Engineer: Which surface of the target does the binder cover?

Analyst: The target is a vertebrate member of the acidic leucine-rich nuclear phosphoprotein 32 family, and the site runs across the strands and loops of its repeats toward the acidic tail. Every structure and outcome here is computed, not measured.

Engineer: The target sequence is: MEMKKRINLELRNQAPEEVTELVLDNCKSSNGEIEGLNDSFKELEFLSMANVQLTSLAKLPTLSKLRKLELSDNIISGGLEVLAEKCPNLTHLNLSGNKIKDLGTIEPLQNLKNLKSLDLFNCEITNLEDYRDSIFDLLQQITYLDGFDQEDNEAPDSEDDDDEGKFLK

The starting binder, a 69-residue minibinder, is: SIRRLIKFLINQVRYIKWVLRRLRRYYRYIPKNRPSSGKAERIRRQIIFYQKLLNFIEILVRYLRRLIQ

The two are predicted to dock like this:
């Protein structure tokens, strides 16, 4: 399904200004670009565009309330400076399964001053020698990388920890 | 060494969590009006399997970390 059509279906009868969460996973972007999002989504706090064949973030609108952005399993290789410009209050960014290959590519993420959690798993950059230490040194504002802090302790809410094992008994 | 084993297991945890995110995303968006395929049930069984594996490995990591501390 094309992204514009998917957005219209997800909106139902809501105005864009009323929507706080939008999940567009597994739709199809045209030419690898964001389509159908604009500055009207002023209240958006969570946006997911996983597995939509995205290559560029250039058409990302201003989303000043956005806290959590899911971009996993796309074809993004750069252009991350737009995130601090358009989504300055991001706390959680998932770029796992993309084409991020070096520290220079993620350096613009330094400007996301509220960024707490970053996921880069299954990107080429994870093959760098001393990968984890290099990322934490570059992005001193983050606490969690790929679901774990610098001491390899798991993030408390990274999996929507639901106590499933405790309550299934 | 035990420390190397812990690092390996933590990397497996990261992989399994990545798999679970993909499976749950896919399961969430399987069309509800197509119950006759076996696909939804197969994906649900995979989610259960990987979640159990994840739980086991995380317990093992905590145990091994106590052994070296």
């Amino acid at each position: 399904m094309e992204m514009k059509k998917r957005i219209n279906l997800e909106l139902r009868n809501q105005a864009p200004e009323e929507v706080t969460e939008l999940v567009l996973d597994n739709c199809k972007s045209s030419n690898g670009e964001i389509e159908g999002l604009n500055d009207s989504f002023k209240e958006l706090e969570f946006l997911s565009m996983a597995n939509v064949q995205l290559t560029s973030l250039a058409k990302l609108p201003t989303l000043s309330k956005l806290r959590k952005l899911e971009l996993s399993d796309n074809i993004i290789s750069g252009g991350l400076e737009v995130l601090a410009e358009k989504c300055p209050n991001l706390t959680h960014l998932n770029l796992s399964g993309n084409k991020i290959k070096d520290l220079g590519t993620i350096e613009p993420l330094q400007n996301l001053k509220n960024l707490k959690s970053l996921d880069l798993f299954n990107c080429e950059i994870t093959n760098l020698e001393d990968y984890r230490d290099s990322i934490f040194d570059l992005l001193q504002q983050i606490t969690y990388l790929d679901g774990f802090d610098q001491e390899d302790n798991e993030a408390p809410d990274s999996e929507d920890d639901d106590d499933e094992g405790k309550f299934l008994k | 060494s035990i420390r190397r084993l812990i690092k390996f297991l933590i990397n497996q945890v990261r992989y399994i969590k990545w798999v679970l995110r993909r499976l749950r995303r896919y399961y969430r968006y399987i069309p509800k009006n197509r119950p006759s395929s076996g696909k939804a049930e197969r994906i649900r069984r995979q989610i259960i399997f990987y979640q159990k594996l994840l739980n086991f490995i995380e317990i093992l990591v905590r145990y091994l970390r106590r052994l070296i501390q």

What does R14A do in the binder's first helix?

Analyst: The starting design has no reliable pose, so R14 has no known partners. The calculation disfavors the mutation. The variant's placement is also uncertain, leaving no contacts to explain why.

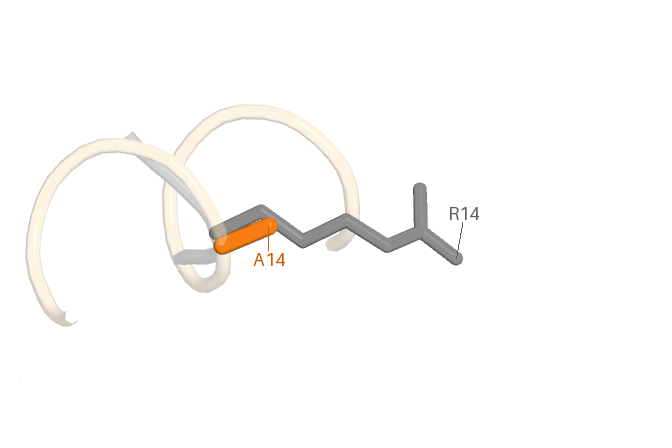
R14A, with the old binder laid onto the new pose, the old side chain gray and the new orange; target residues, blue in the close-ups, are too distant to appear. Each close-up shows one of several predicted models, with close polar atoms joined by dashes; the description keeps to bonds found in a majority of the models.

Engineer: What about R25S, farther along that helix?

Analyst: R25 likewise has no trustworthy contacts. Predicted binding is about the same, and with the pose still unresolved, this says little about the position.

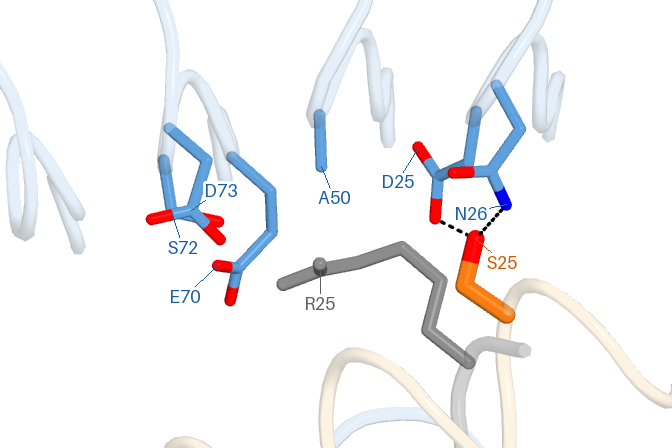
R25S with target residues D25, N26, S72 and D73.

Engineer: And reversing a charge with K7E?

Analyst: K7, also in the first helix, has no established partner. The mutation is predicted to weaken binding. An acidic target may repel the added negative charge, though no dependable pose confirms that.

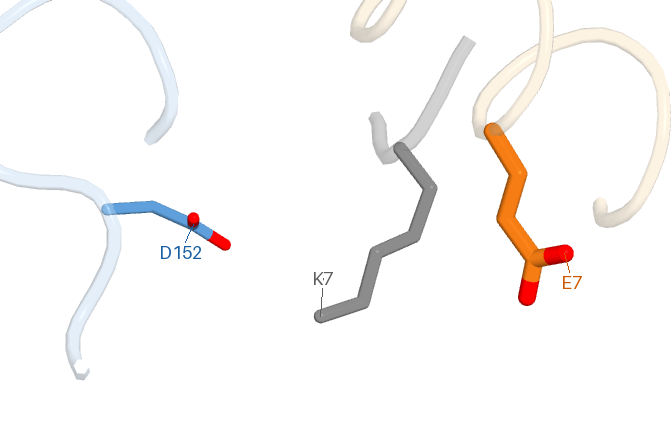
K7E with target residue D152.

Engineer: How does R14Y fare?

Analyst: We still cannot say what R14 touches. Tyrosine is predicted to impair binding, and the model remains too uncertain to show a cause.

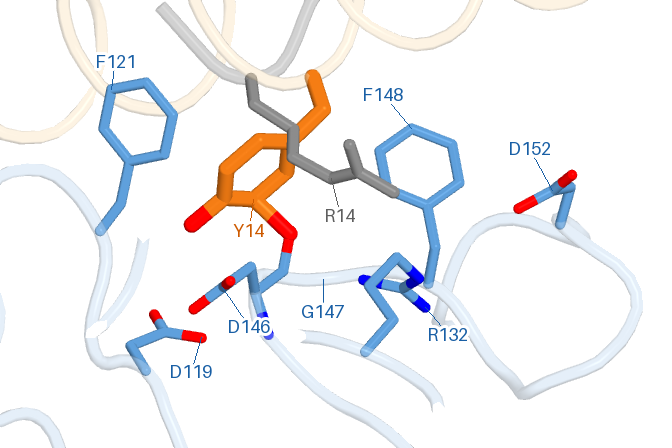
R14Y with target residues F121, D146 and F148.

Engineer: And R14I?

Analyst: This replaces the same unplaced arginine. It is predicted to improve binding and becomes the working design. A credible pose emerges, with I14 against the target's F121, D146 and F148. A branched hydrocarbon probably suits those two rings, where alanine may be too small, tyrosine too bulky and arginine too polar.

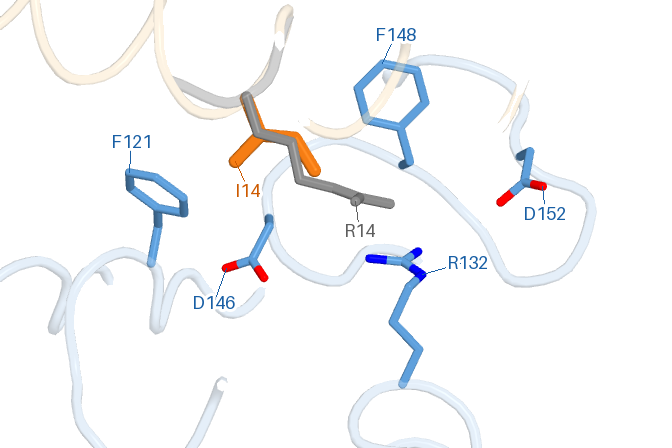
R14I with target residues F121, D146 and F148.

Engineer: What happens with E58R, in the second helix?

Analyst: E58 sits close to another negative charge, the target's E154. The calculation strongly favors the mutation, so it joins the working design. R58 rests against E154 and forms salt bridges with it and the target's D157, apparently turning repulsion into attraction. Elsewhere, binder R25 gains packing on target N26, while binder R22 loses packing on target D73.

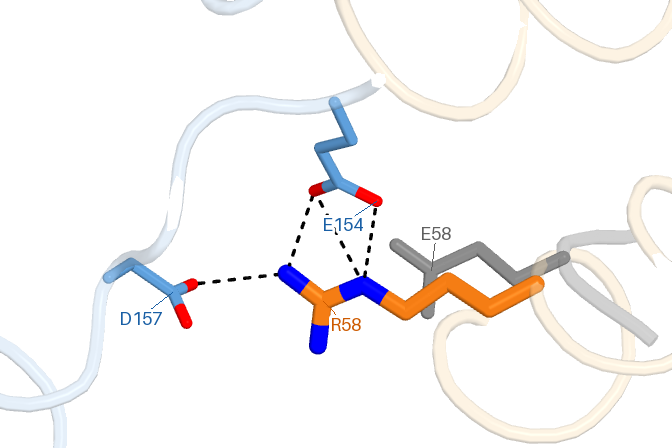
E58R with target residues E154 and D157.

Engineer: What about Y27R/R65K, one in each helix?

Analyst: Y27 lies against the target's L168. R65 hydrogen-bonds to the target's N153 and the backbone of its E151 and D152. Predicted binding hardly changes, and the pair is left behind. R27 finds no lasting partner, while K65 keeps the D152 and N153 bonds. This suggests that the L168 contact is dispensable and lysine can do much of arginine's job.

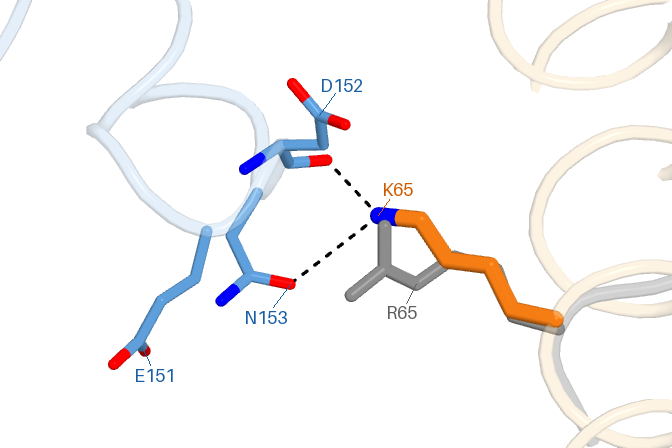
R65K with target residues E151, D152 and N153.

Engineer: And R25Q/R65Y?

Analyst: On the target, R25 packs against D25, N26 and A50, hydrogen-bonds to S72 and forms a salt bridge with D73. R65 holds the E151–N153 loop. The variant is predicted to weaken binding sharply and is dropped. The binder adopts another pose, with Q25 on target V23 and Y65 grazing target N127. Losing charged anchors at both ends of the site is a likely cause, but neither mutation can be singled out.

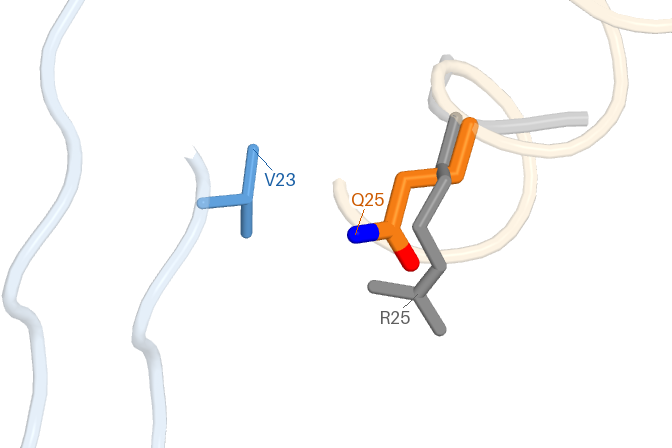
R25Q with target residue V23, the old binder laid onto the new pose.

Engineer: What does Y29H do?

Analyst: Y29, late in the first helix, leans on the target's N26. The calculation is essentially indifferent, so tyrosine stays. Histidine keeps that contact, suggesting either ring serves. Binder R21 also switches its salt bridge from target D119 to E70.

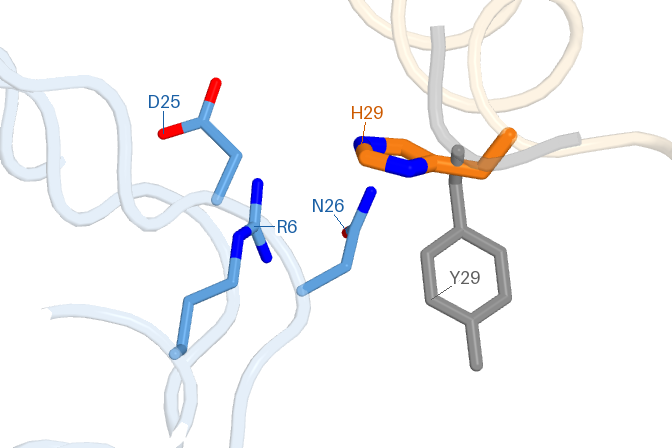
Y29H with target residues R6, D25 and N26.

Engineer: And removing a hydroxyl with Y15F?

Analyst: Y15, beside I14, packs against the target's F121. Predicted binding holds level, and the working design stands. F15 makes the same contact, so the hydroxyl seems to add little.

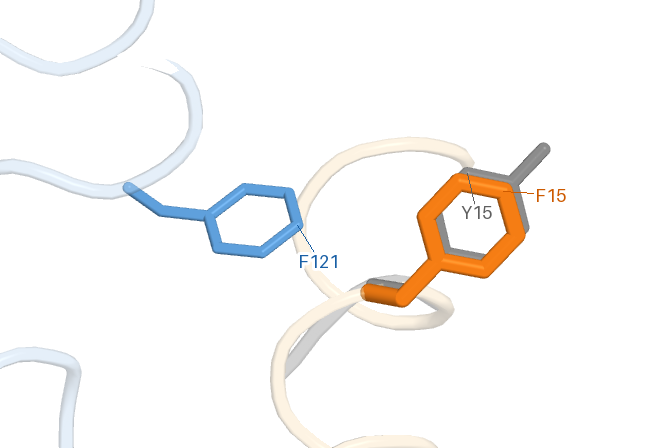
Y15F with target residue F121.

Engineer: What about Q69A, at the binder's C-terminus?

Analyst: Q69 has no persistent contact with the target. The mutation leaves predicted binding much as it was and is not kept. Alanine makes no steady contact either, as expected outside the interface.

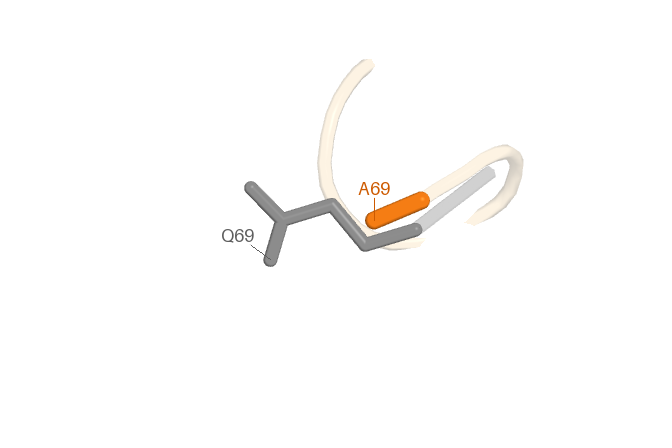
Q69A, with no target residue near enough to draw.

Engineer: How does R22K compare?

Analyst: R22, in the first helix, forms a salt bridge with the target's D73. The calculation shows no real preference, so arginine remains. K22 only brushes D73, but binder W18 gains a hydrogen bond to it, which may compensate.

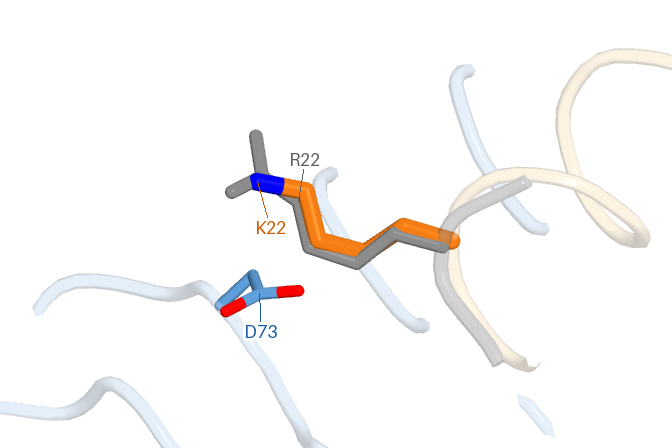
R22K with target residue D73.

Engineer: And R21T/R65L?

Analyst: R21, in the first helix, pairs with the target's D119, and R65 bonds to the E151–N153 loop. This variant is disfavored by the calculation and set aside. The pose changes, leaving T21 and L65 in glancing contact with target D25 and N127, respectively. Leucine's side chain cannot donate the lost hydrogen bonds, but losing R21's charge could matter too.

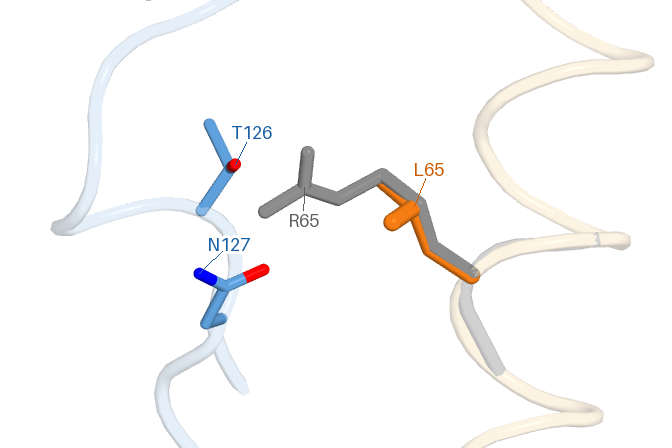
R65L with target residues T126 and N127, the old binder laid onto the new pose.

Engineer: What about R28E/R58H?

Analyst: R28, in the first helix, just reaches the target's F167, while R58 bridges to its E154 and D157. Together the mutations are predicted to impair binding, so both arginines stay. E28 has no stable partner, H58 offers only a hydrogen bond to E154, and binder R65 loses its bond to target E151. Mostly neutral histidine is probably a poor substitute there, although the new acid may share the blame.

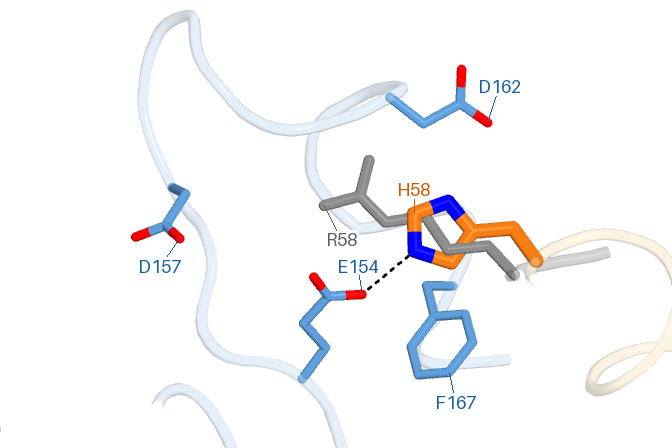
R58H with target residues E154, D157, D162 and F167.

Engineer: And I47L, in the second helix?

Analyst: I47 skims the target's L168. Predicted binding is practically unchanged, and isoleucine is retained. L47 loses that marginal contact, while binder K17 gains a salt bridge with target D160. The position appears peripheral.

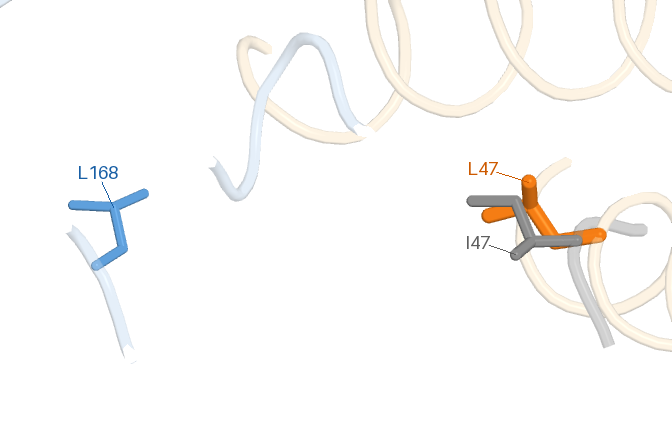
I47L with target residue L168.

Engineer: What does Y15L/W18Y do?

Analyst: Both old rings, a helical turn apart, rest on the target's F121. The pair is predicted to strengthen binding and enters the working design. L15 still contacts F121. Y18 packs against the target's D73, S96, F121 and N122 and hydrogen-bonds to D73 and N122, while binder R22 regains packing on D73. Tyrosine plausibly suits this border, with a ring for the greasy side and a hydroxyl for the polar side, but neither mutation appears alone, so the credit is shared.

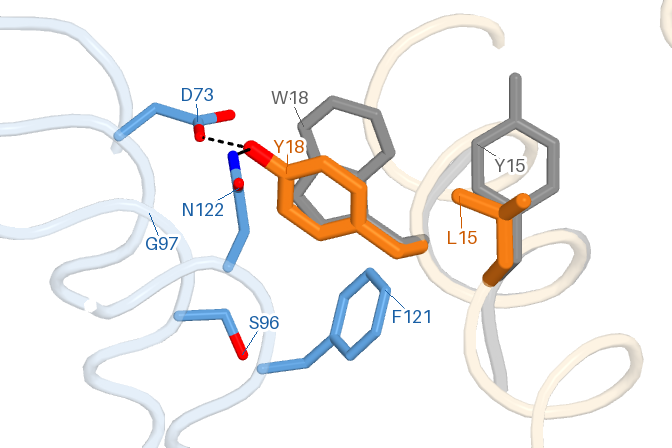
Y15L/W18Y with target residues D73, S96, F121 and N122.

Engineer: And N55A/I57F, in the second helix?

Analyst: Neither old residue contacts the target consistently. The prediction is about even, so the pair is not adopted. The replacements also stay clear of the target. Binder R24 gains packing on target E164, and binder R25 a backbone hydrogen bond to target N26, with no evident benefit.

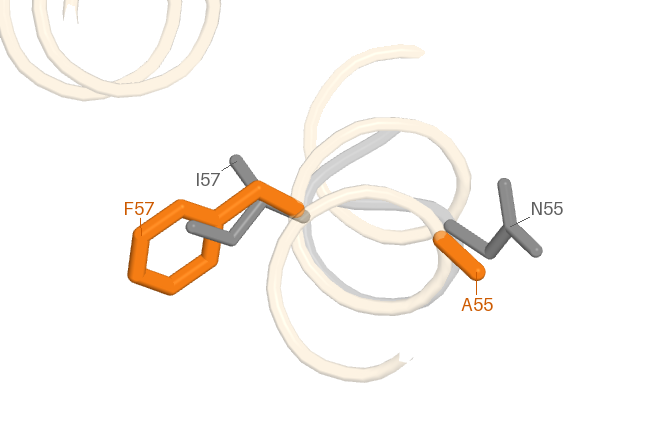
N55A/I57F, with no target residue near enough to draw.

Engineer: Which design comes out best overall?

Analyst: The one carrying R14I/Y15L/W18Y/E58R. It is predicted to bind far better than the start, with a confidently modelled interface. Its sequence is: SIRRLIKFLINQVILIKYVLRRLRRYYRYIPKNRPSSGKAERIRRQIIFYQKLLNFIRILVRYLRRLIQ

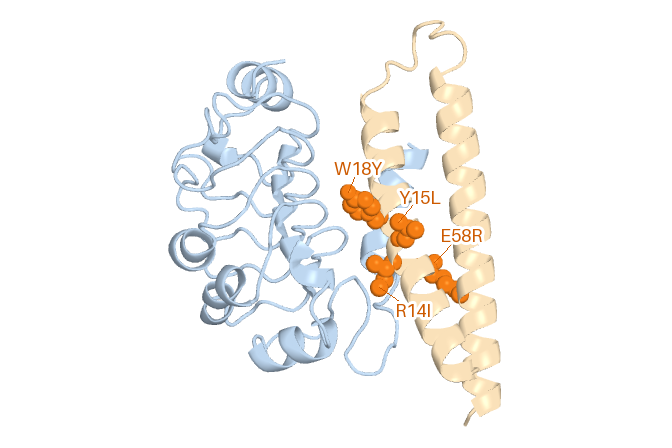
The final complex, with the target pale blue, the binder pale orange and side chains that differ from the start as orange spheres.

Engineer: So what does this target want from a binder?

Analyst: The predictions favor a hydrophobic center surrounded by positive charge. Binder I10, V13, I14 and L15 cover the target's F121 and F148. Position 14 does best with isoleucine among the residues tried, while 15 accommodates a ring or leucine. Alongside L15, tyrosine at 18 links that patch to the target's D73 and N122.

Around the center, binder R22 and R25 pair with target D73, K7 with D152, and K17 and R58 with E154. Position 65 seems to need a long, positive hydrogen-bond donor, arginine or lysine, for the target's E151–N153 loop. Changes at binder positions 27, 29, 47, 55, 57 and 69 make little predicted difference.

The calculations argue against acids at 7 or 58, and against alanine or tyrosine at 14. They also discourage stripping positive charge from 25 and 65, 21 and 65, or 28 and 58, although that evidence comes from paired mutations.